# Substitutions in a minibinder against a MerR family regulator

The target was a MerR family transcriptional regulator from Actinomycetota, or possibly one domain of it.

Target sequence: MERETHAVYVISVAAEIAGVHPQTLRIYERRGLLQPARTSGGNRRYSNADIRRLQRIAELANAGMNLEGIRQVLELESEVVRLRHEVEQLRNELLTASRQRRESNELVPLHQAITLFGRTPSIFRDKR

Starting binder: SFREEIERLVEELKEAKSDEELDAVFEEFERAEAENGGEGDEDAEDLFLRTFERARAARRAAQ

Every structure and outcome here was predicted by computer, and none was measured in an experiment.

(1) The pairing of F to D at position 26 with E to G at position 53 is worth a look, because it severely impaired predicted binding relative to the starting design. The binder's F26, on helix 2, had rested against the target's Q23 and I27. Its E53, on helix 3, had touched the target's V20 and T24 and hydrogen bonded to T24 and the backbone of H21. The variant could not be placed reliably, and the loss of either side chain could have been responsible.

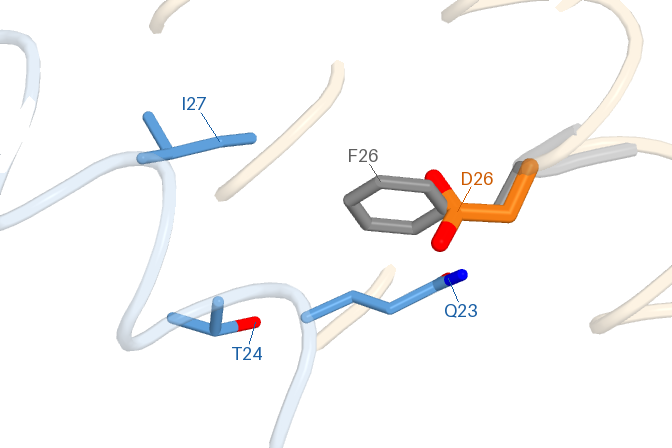
F to D at position 26, overlaid on the earlier pose, with the old side chain in gray, the new one in orange and target residues Q23, T24 and I27 in blue. Only one of the repeated predictions is pictured each time, with dashes for its possible hydrogen bonds; the text goes by what most predictions agree on, which may be fewer bonds.

(2) With D to Q at position 43, predicted binding suffered. The binder's D43, on helix 3, had made no consistent contact with the target, yet a neutral amide in its place left the binding mode uncertain. The contacts did not explain the decline, and the starting design remained the running best.

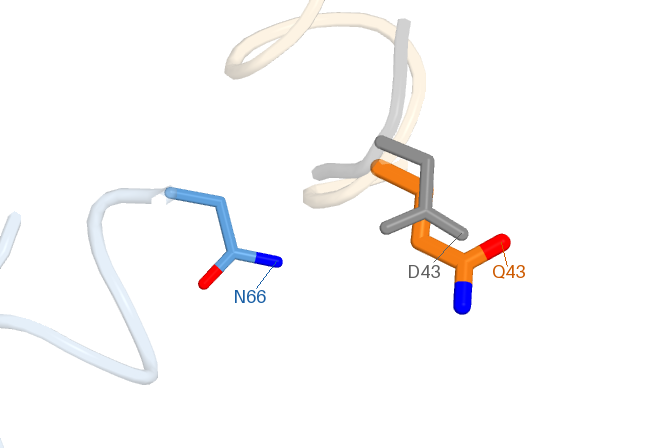
D to Q at position 43, shown with the target's N66.

(3) Swapping in F to K at position 26, D to K at 43, R to K at 56 and R to M at 60 gave a much weaker predicted binder, with no convincing placement. Beyond losing the F26 ring, it changed R56, which had lain against the target's V20 and H21, and R60, which had formed a salt bridge with the target's E16. Lysine is a poor stand-in for an aromatic ring and methionine cannot pair with an acid, but the effects could not be separated.

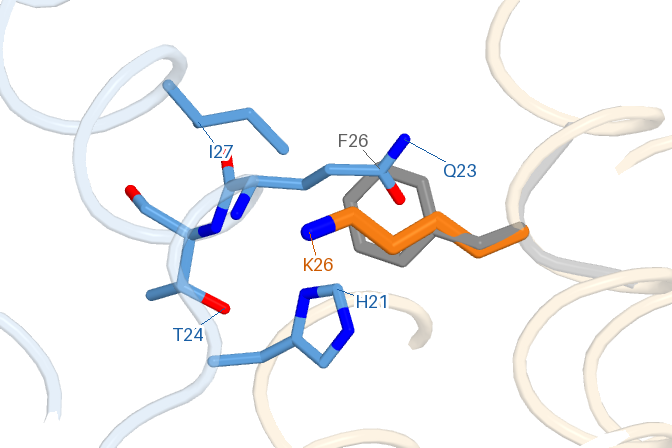
F to K at position 26, overlaid on the earlier pose with the target's H21, Q23, T24 and I27.

(4) Once F to Y at position 52 was made, the modelled interaction was badly undermined. The binder's F52, on helix 3, had leaned on the target's H21. Tyrosine adds only a hydroxyl, so this spot may have had little tolerance for extra bulk or polarity, although there was no trustworthy complex to inspect.

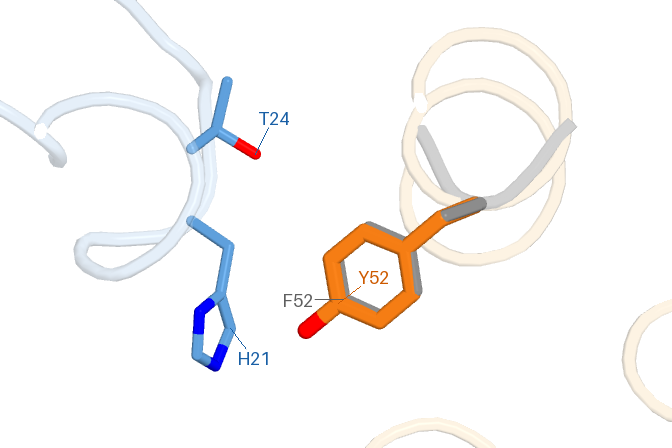
F to Y at position 52, superimposed on the earlier pose with the target's H21 and T24.

(5) R to N at position 60 deserves a look, because it impaired predicted binding. The arginine, near the end of helix 3, had reached the target's E16, whereas the short, neutral asparagine found no lasting partner. Losing that salt bridge was the likely cost, and the starting design stayed ahead.

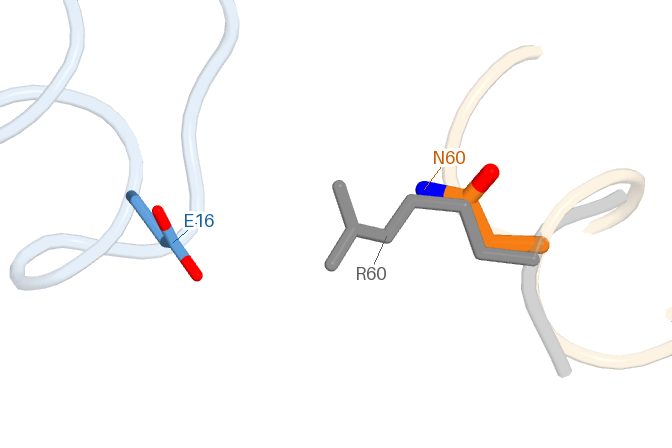
R to N at position 60, shown with the target's E16.

(6) As for F to Y at position 29 together with E to Y at position 45, predicted binding suffered heavily. The binder's F29 had only grazed the target's I27, while E45 had packed against it and formed salt bridges with the target's R30 and R31. The variant had no dependable pose. A bulky ring in place of the well-connected glutamate seemed the likelier cause, though position 29 could not be cleared.

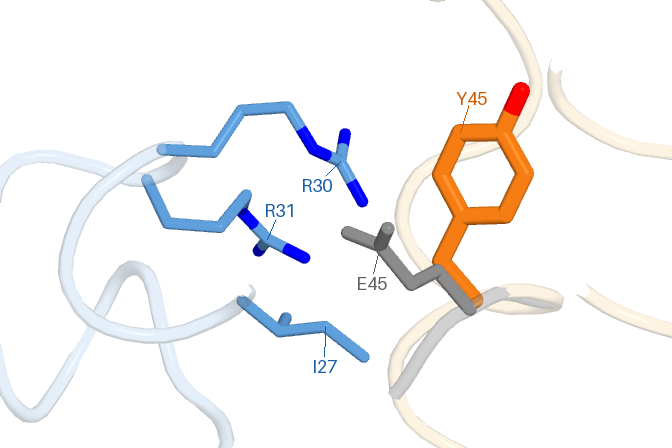
E to Y at position 45, overlaid on the earlier pose with the target's I27, R30 and R31.

(7) With E to R at position 28 and D to E at position 46 swapped in, the design ended up a far weaker predicted binder, its placement unresolved. E28 had no regular partner on the target. D46, however, had formed a salt bridge with the target's R31, nestled against N66 and L67, and hydrogen bonded to the L67 backbone. Glutamate keeps the charge, but its extra carbon may have spoiled that close fit. The charge reversal at 28 could also have contributed.

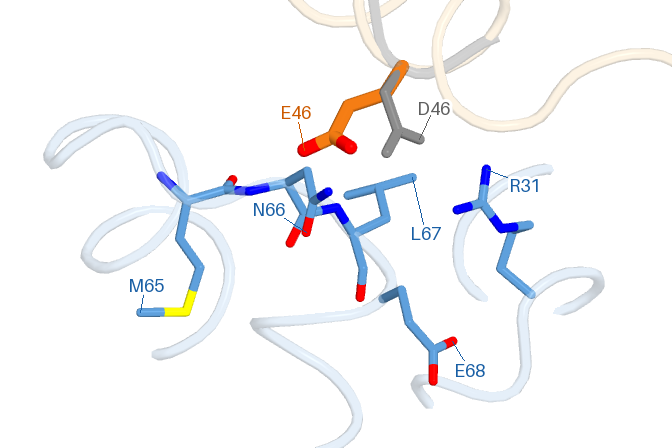
D to E at position 46, set onto the earlier pose with the target's R31, M65, N66, L67 and E68.

(8) Once E to K at position 42, D to E at 46, L to F at 49 and F to D at 52 were made, the predicted interaction was severely weakened. All four lay along the contact face of helix 3. E42 and D46 had paired with the target's R31, L49 had fitted against its T24, I27 and Y28, and F52 had met its H21. Crowding at 49 and lost packing at 52 were plausible problems, but no reliable structure emerged and no substitution could be singled out.

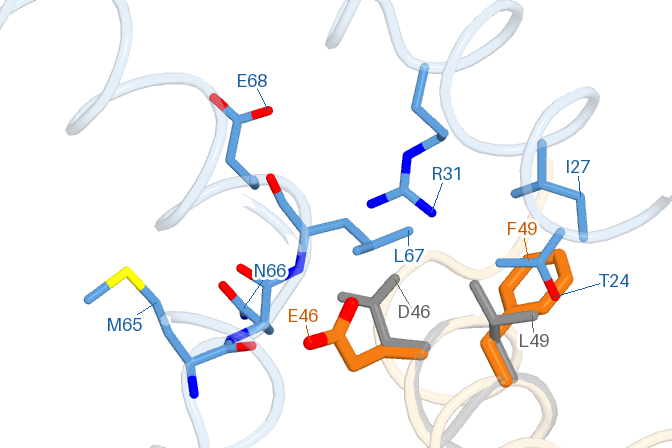
L to F at position 49 and D to E at position 46, overlaid on the earlier pose with the target's T24, I27, R31, M65, N66, L67 and E68.

(9) G to I at position 40 with E to L at position 42 is worth a look, because it improved predicted binding. In a binder loop, I40 brushed the target's R30, where glycine had made no stable contact. L42 gave up the salt bridge to the target's R31 but still packed against it, and no longer held a negative charge near the target's E68. Relief of that repulsion, or nonpolar contact with the arginines' long side chains, may have helped. Both substitutions entered the running best.

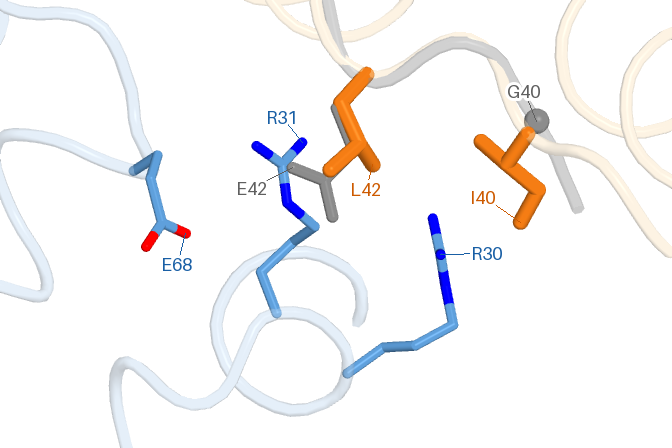
E to L at position 42 and G to I at position 40, shown with the target's R30, R31 and E68.

(10) In the case of F to R at position 26 and R to L at position 56, predicted binding fell sharply, and the pose became unreliable. The variant replaced the ring beside the target's Q23 and I27 and shortened the side chain beside its V20 and H21. Every charged replacement for F26 had now fared badly, suggesting a need for nonpolar packing there, though each had come with other substitutions.

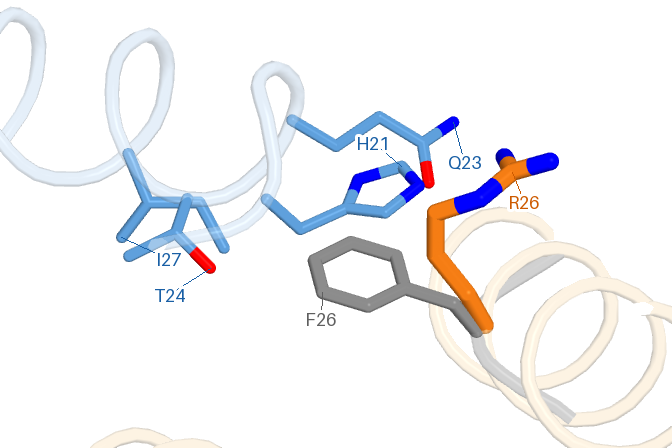
F to R at position 26, superimposed on the earlier pose with the target's H21, Q23, T24 and I27.

(11) Swapping F to Y at position 52 into the updated running best produced a weaker predicted binder. This time the contacts could be read: Y52 stayed against the target's H21 and added hydrogen bonds to H21 and Q23. Elsewhere, the binder's D23 lost its hydrogen bond to the target's H21, R56 left the target's V20, and R60 lost its salt bridge to the target's E16. Accommodating the hydroxyl apparently cost more than it gained.

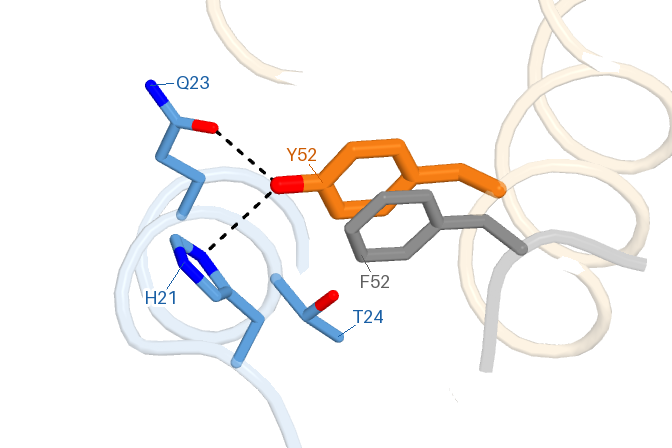
F to Y at position 52, shown with the target's H21, Q23 and T24.

(12) Once I to A at position 40 and E to M at position 53 were made, the modelled interaction was greatly undermined, with no credible placement. I40 had only a light contact to lose, whereas methionine could not reproduce the hydrogen bonds from E53 to the target's T24 and H21 backbone. Together with variant 1, this pointed to E53 as a polar anchor, although neither variant changed it alone.

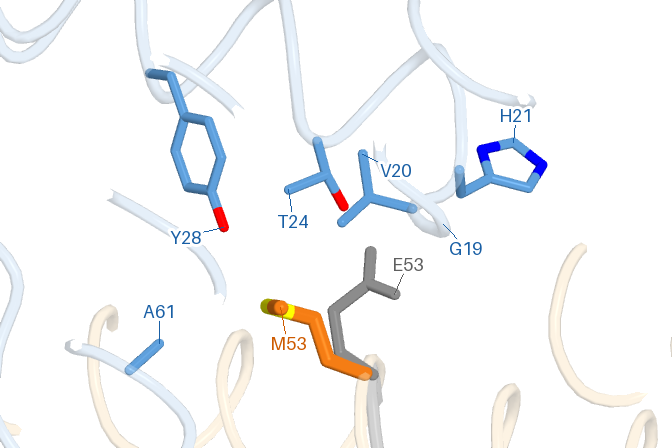
E to M at position 53, overlaid on the earlier pose with the target's G19, V20, H21, T24, Y28 and A61.

(13) E to Q at position 45 merits a look, because it hardly moved predicted binding. Glutamine, similar in length but neutral, stayed against the target's I27 and traded the salt bridges with R30 and R31 for a hydrogen bond to R31. The binder's D46 also lost its contact with the target's N66 and its hydrogen bond to the L67 backbone. The charge at 45 thus appeared dispensable, but the running best kept glutamate.

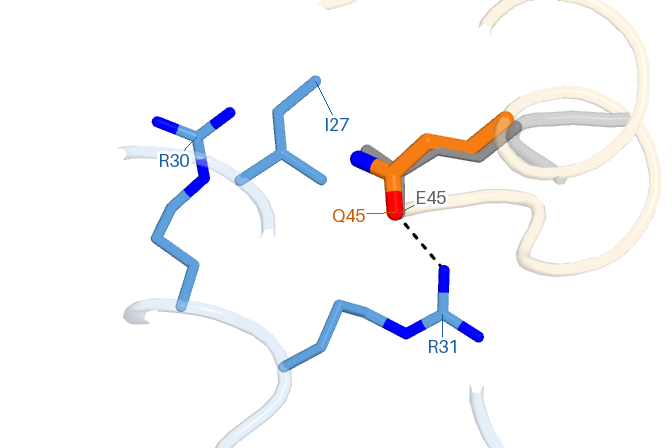
E to Q at position 45, shown with the target's I27, R30 and R31.

(14) With E to L at position 30, predicted binding improved. Both side chains reached from helix 2 to the target's Q23, so no new partner accounted for the gain. Leucine may simply have been easier to bury, since a carboxylate pays a price for shedding water. L30 was carried forward.

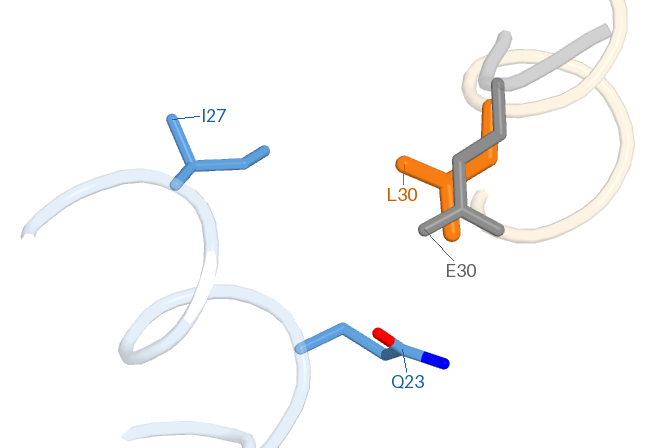
E to L at position 30, shown with the target's Q23 and I27.

(15) Swapping in I to V at position 6 left a design predicted to bind much like the running best. Neither side chain engaged the target from this spot on helix 1, and the binder seemed to tolerate the loss of a methyl group. The variant was not adopted.

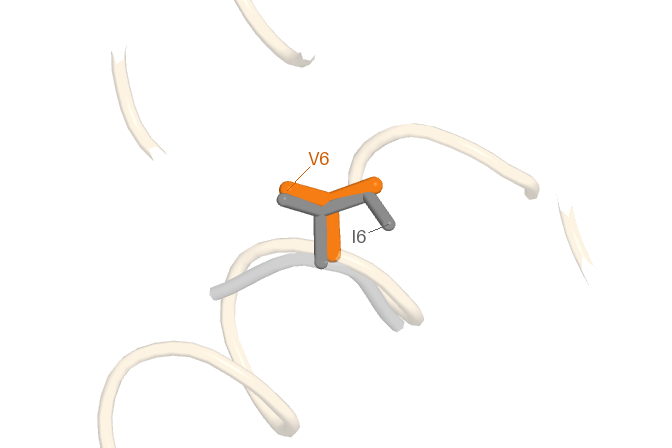
I to V at position 6, with no target residue close enough to draw.

(16) Once E to D at position 45 was made, the predicted interaction was badly weakened. Aspartate kept the salt bridges with the target's R30 and R31, but the shorter side chain lay against R31 instead of I27. Glutamine had kept the I27 contact without the charge and done no harm, so reach probably mattered more than charge here.

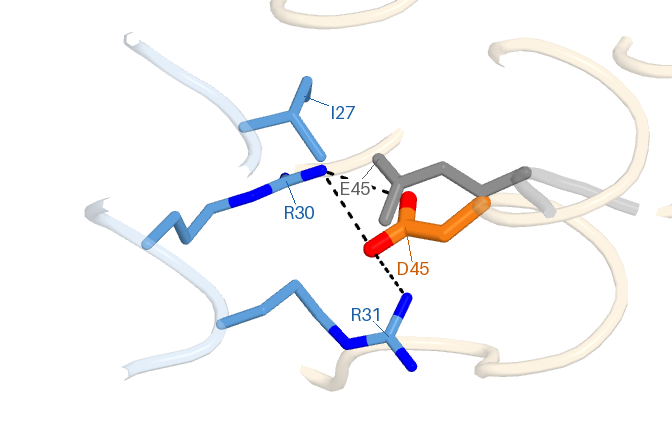
E to D at position 45, shown with the target's I27, R30 and R31.

(17) The combination of R to M at position 3, I to V at 6, L to I at 13 and V to I at 25 is worth a look, because it improved predicted binding. The first three sat on helix 1 and the other on helix 2, and none held a contact with the target before or after. The contacts therefore offered no explanation, though better packing within the binder was a possibility. V6 had been neutral alone, and all four were kept together.

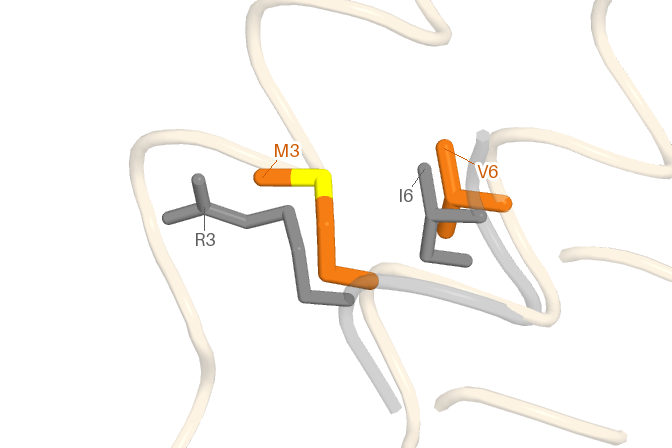
R to M at position 3 and I to V at position 6, with no target residue close enough to draw.

Variant 17 was the best design overall, with a confidently modelled interface and far better predicted binding than the start. It carried M3, V6, I13, I25, L30, I40 and L42.

Final binder: SFMEEVERLVEEIKEAKSDEELDAIFEEFLRAEAENGGEIDLDAEDLFLRTFERARAARRAAQ

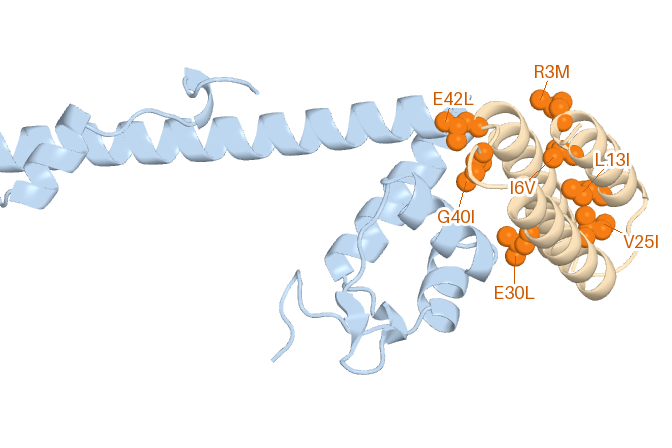
The whole final complex, with the target in pale blue, the binder in pale orange and the side chains that differ from the start as orange spheres.

Against this target, the predictions favored a nonpolar center made of the binder's F26, L49 and F52, covering the target's H21, Q23, T24 and I27. Around it they favored polar side chains of suitable length: E53 to hydrogen bond with the target's T24 and H21 backbone, a short D46 to meet its R31 and L67, and glutamate or glutamine at 45 to reach its I27. The binder's D23 and R56 also engaged the target's H21, while E33 paired with its R30 and R50 touched its G64. At the edges, the predictions preferred leucine at 30 and the pair I40 and L42.

The clearest things to avoid, each predicted to hurt on its own, were aspartate at 45, tyrosine at 52, glutamine at 43 and asparagine at 60, although the R60 salt bridge was absent from the final model. Charged residues at 26, glutamate at 46 and the loss of E53 also looked unfavorable, but only ever appeared alongside other substitutions. Overall, the predictions favored side chains that fitted the surface closely, and a salt bridge or an extra hydrogen bond was no guarantee of a better design.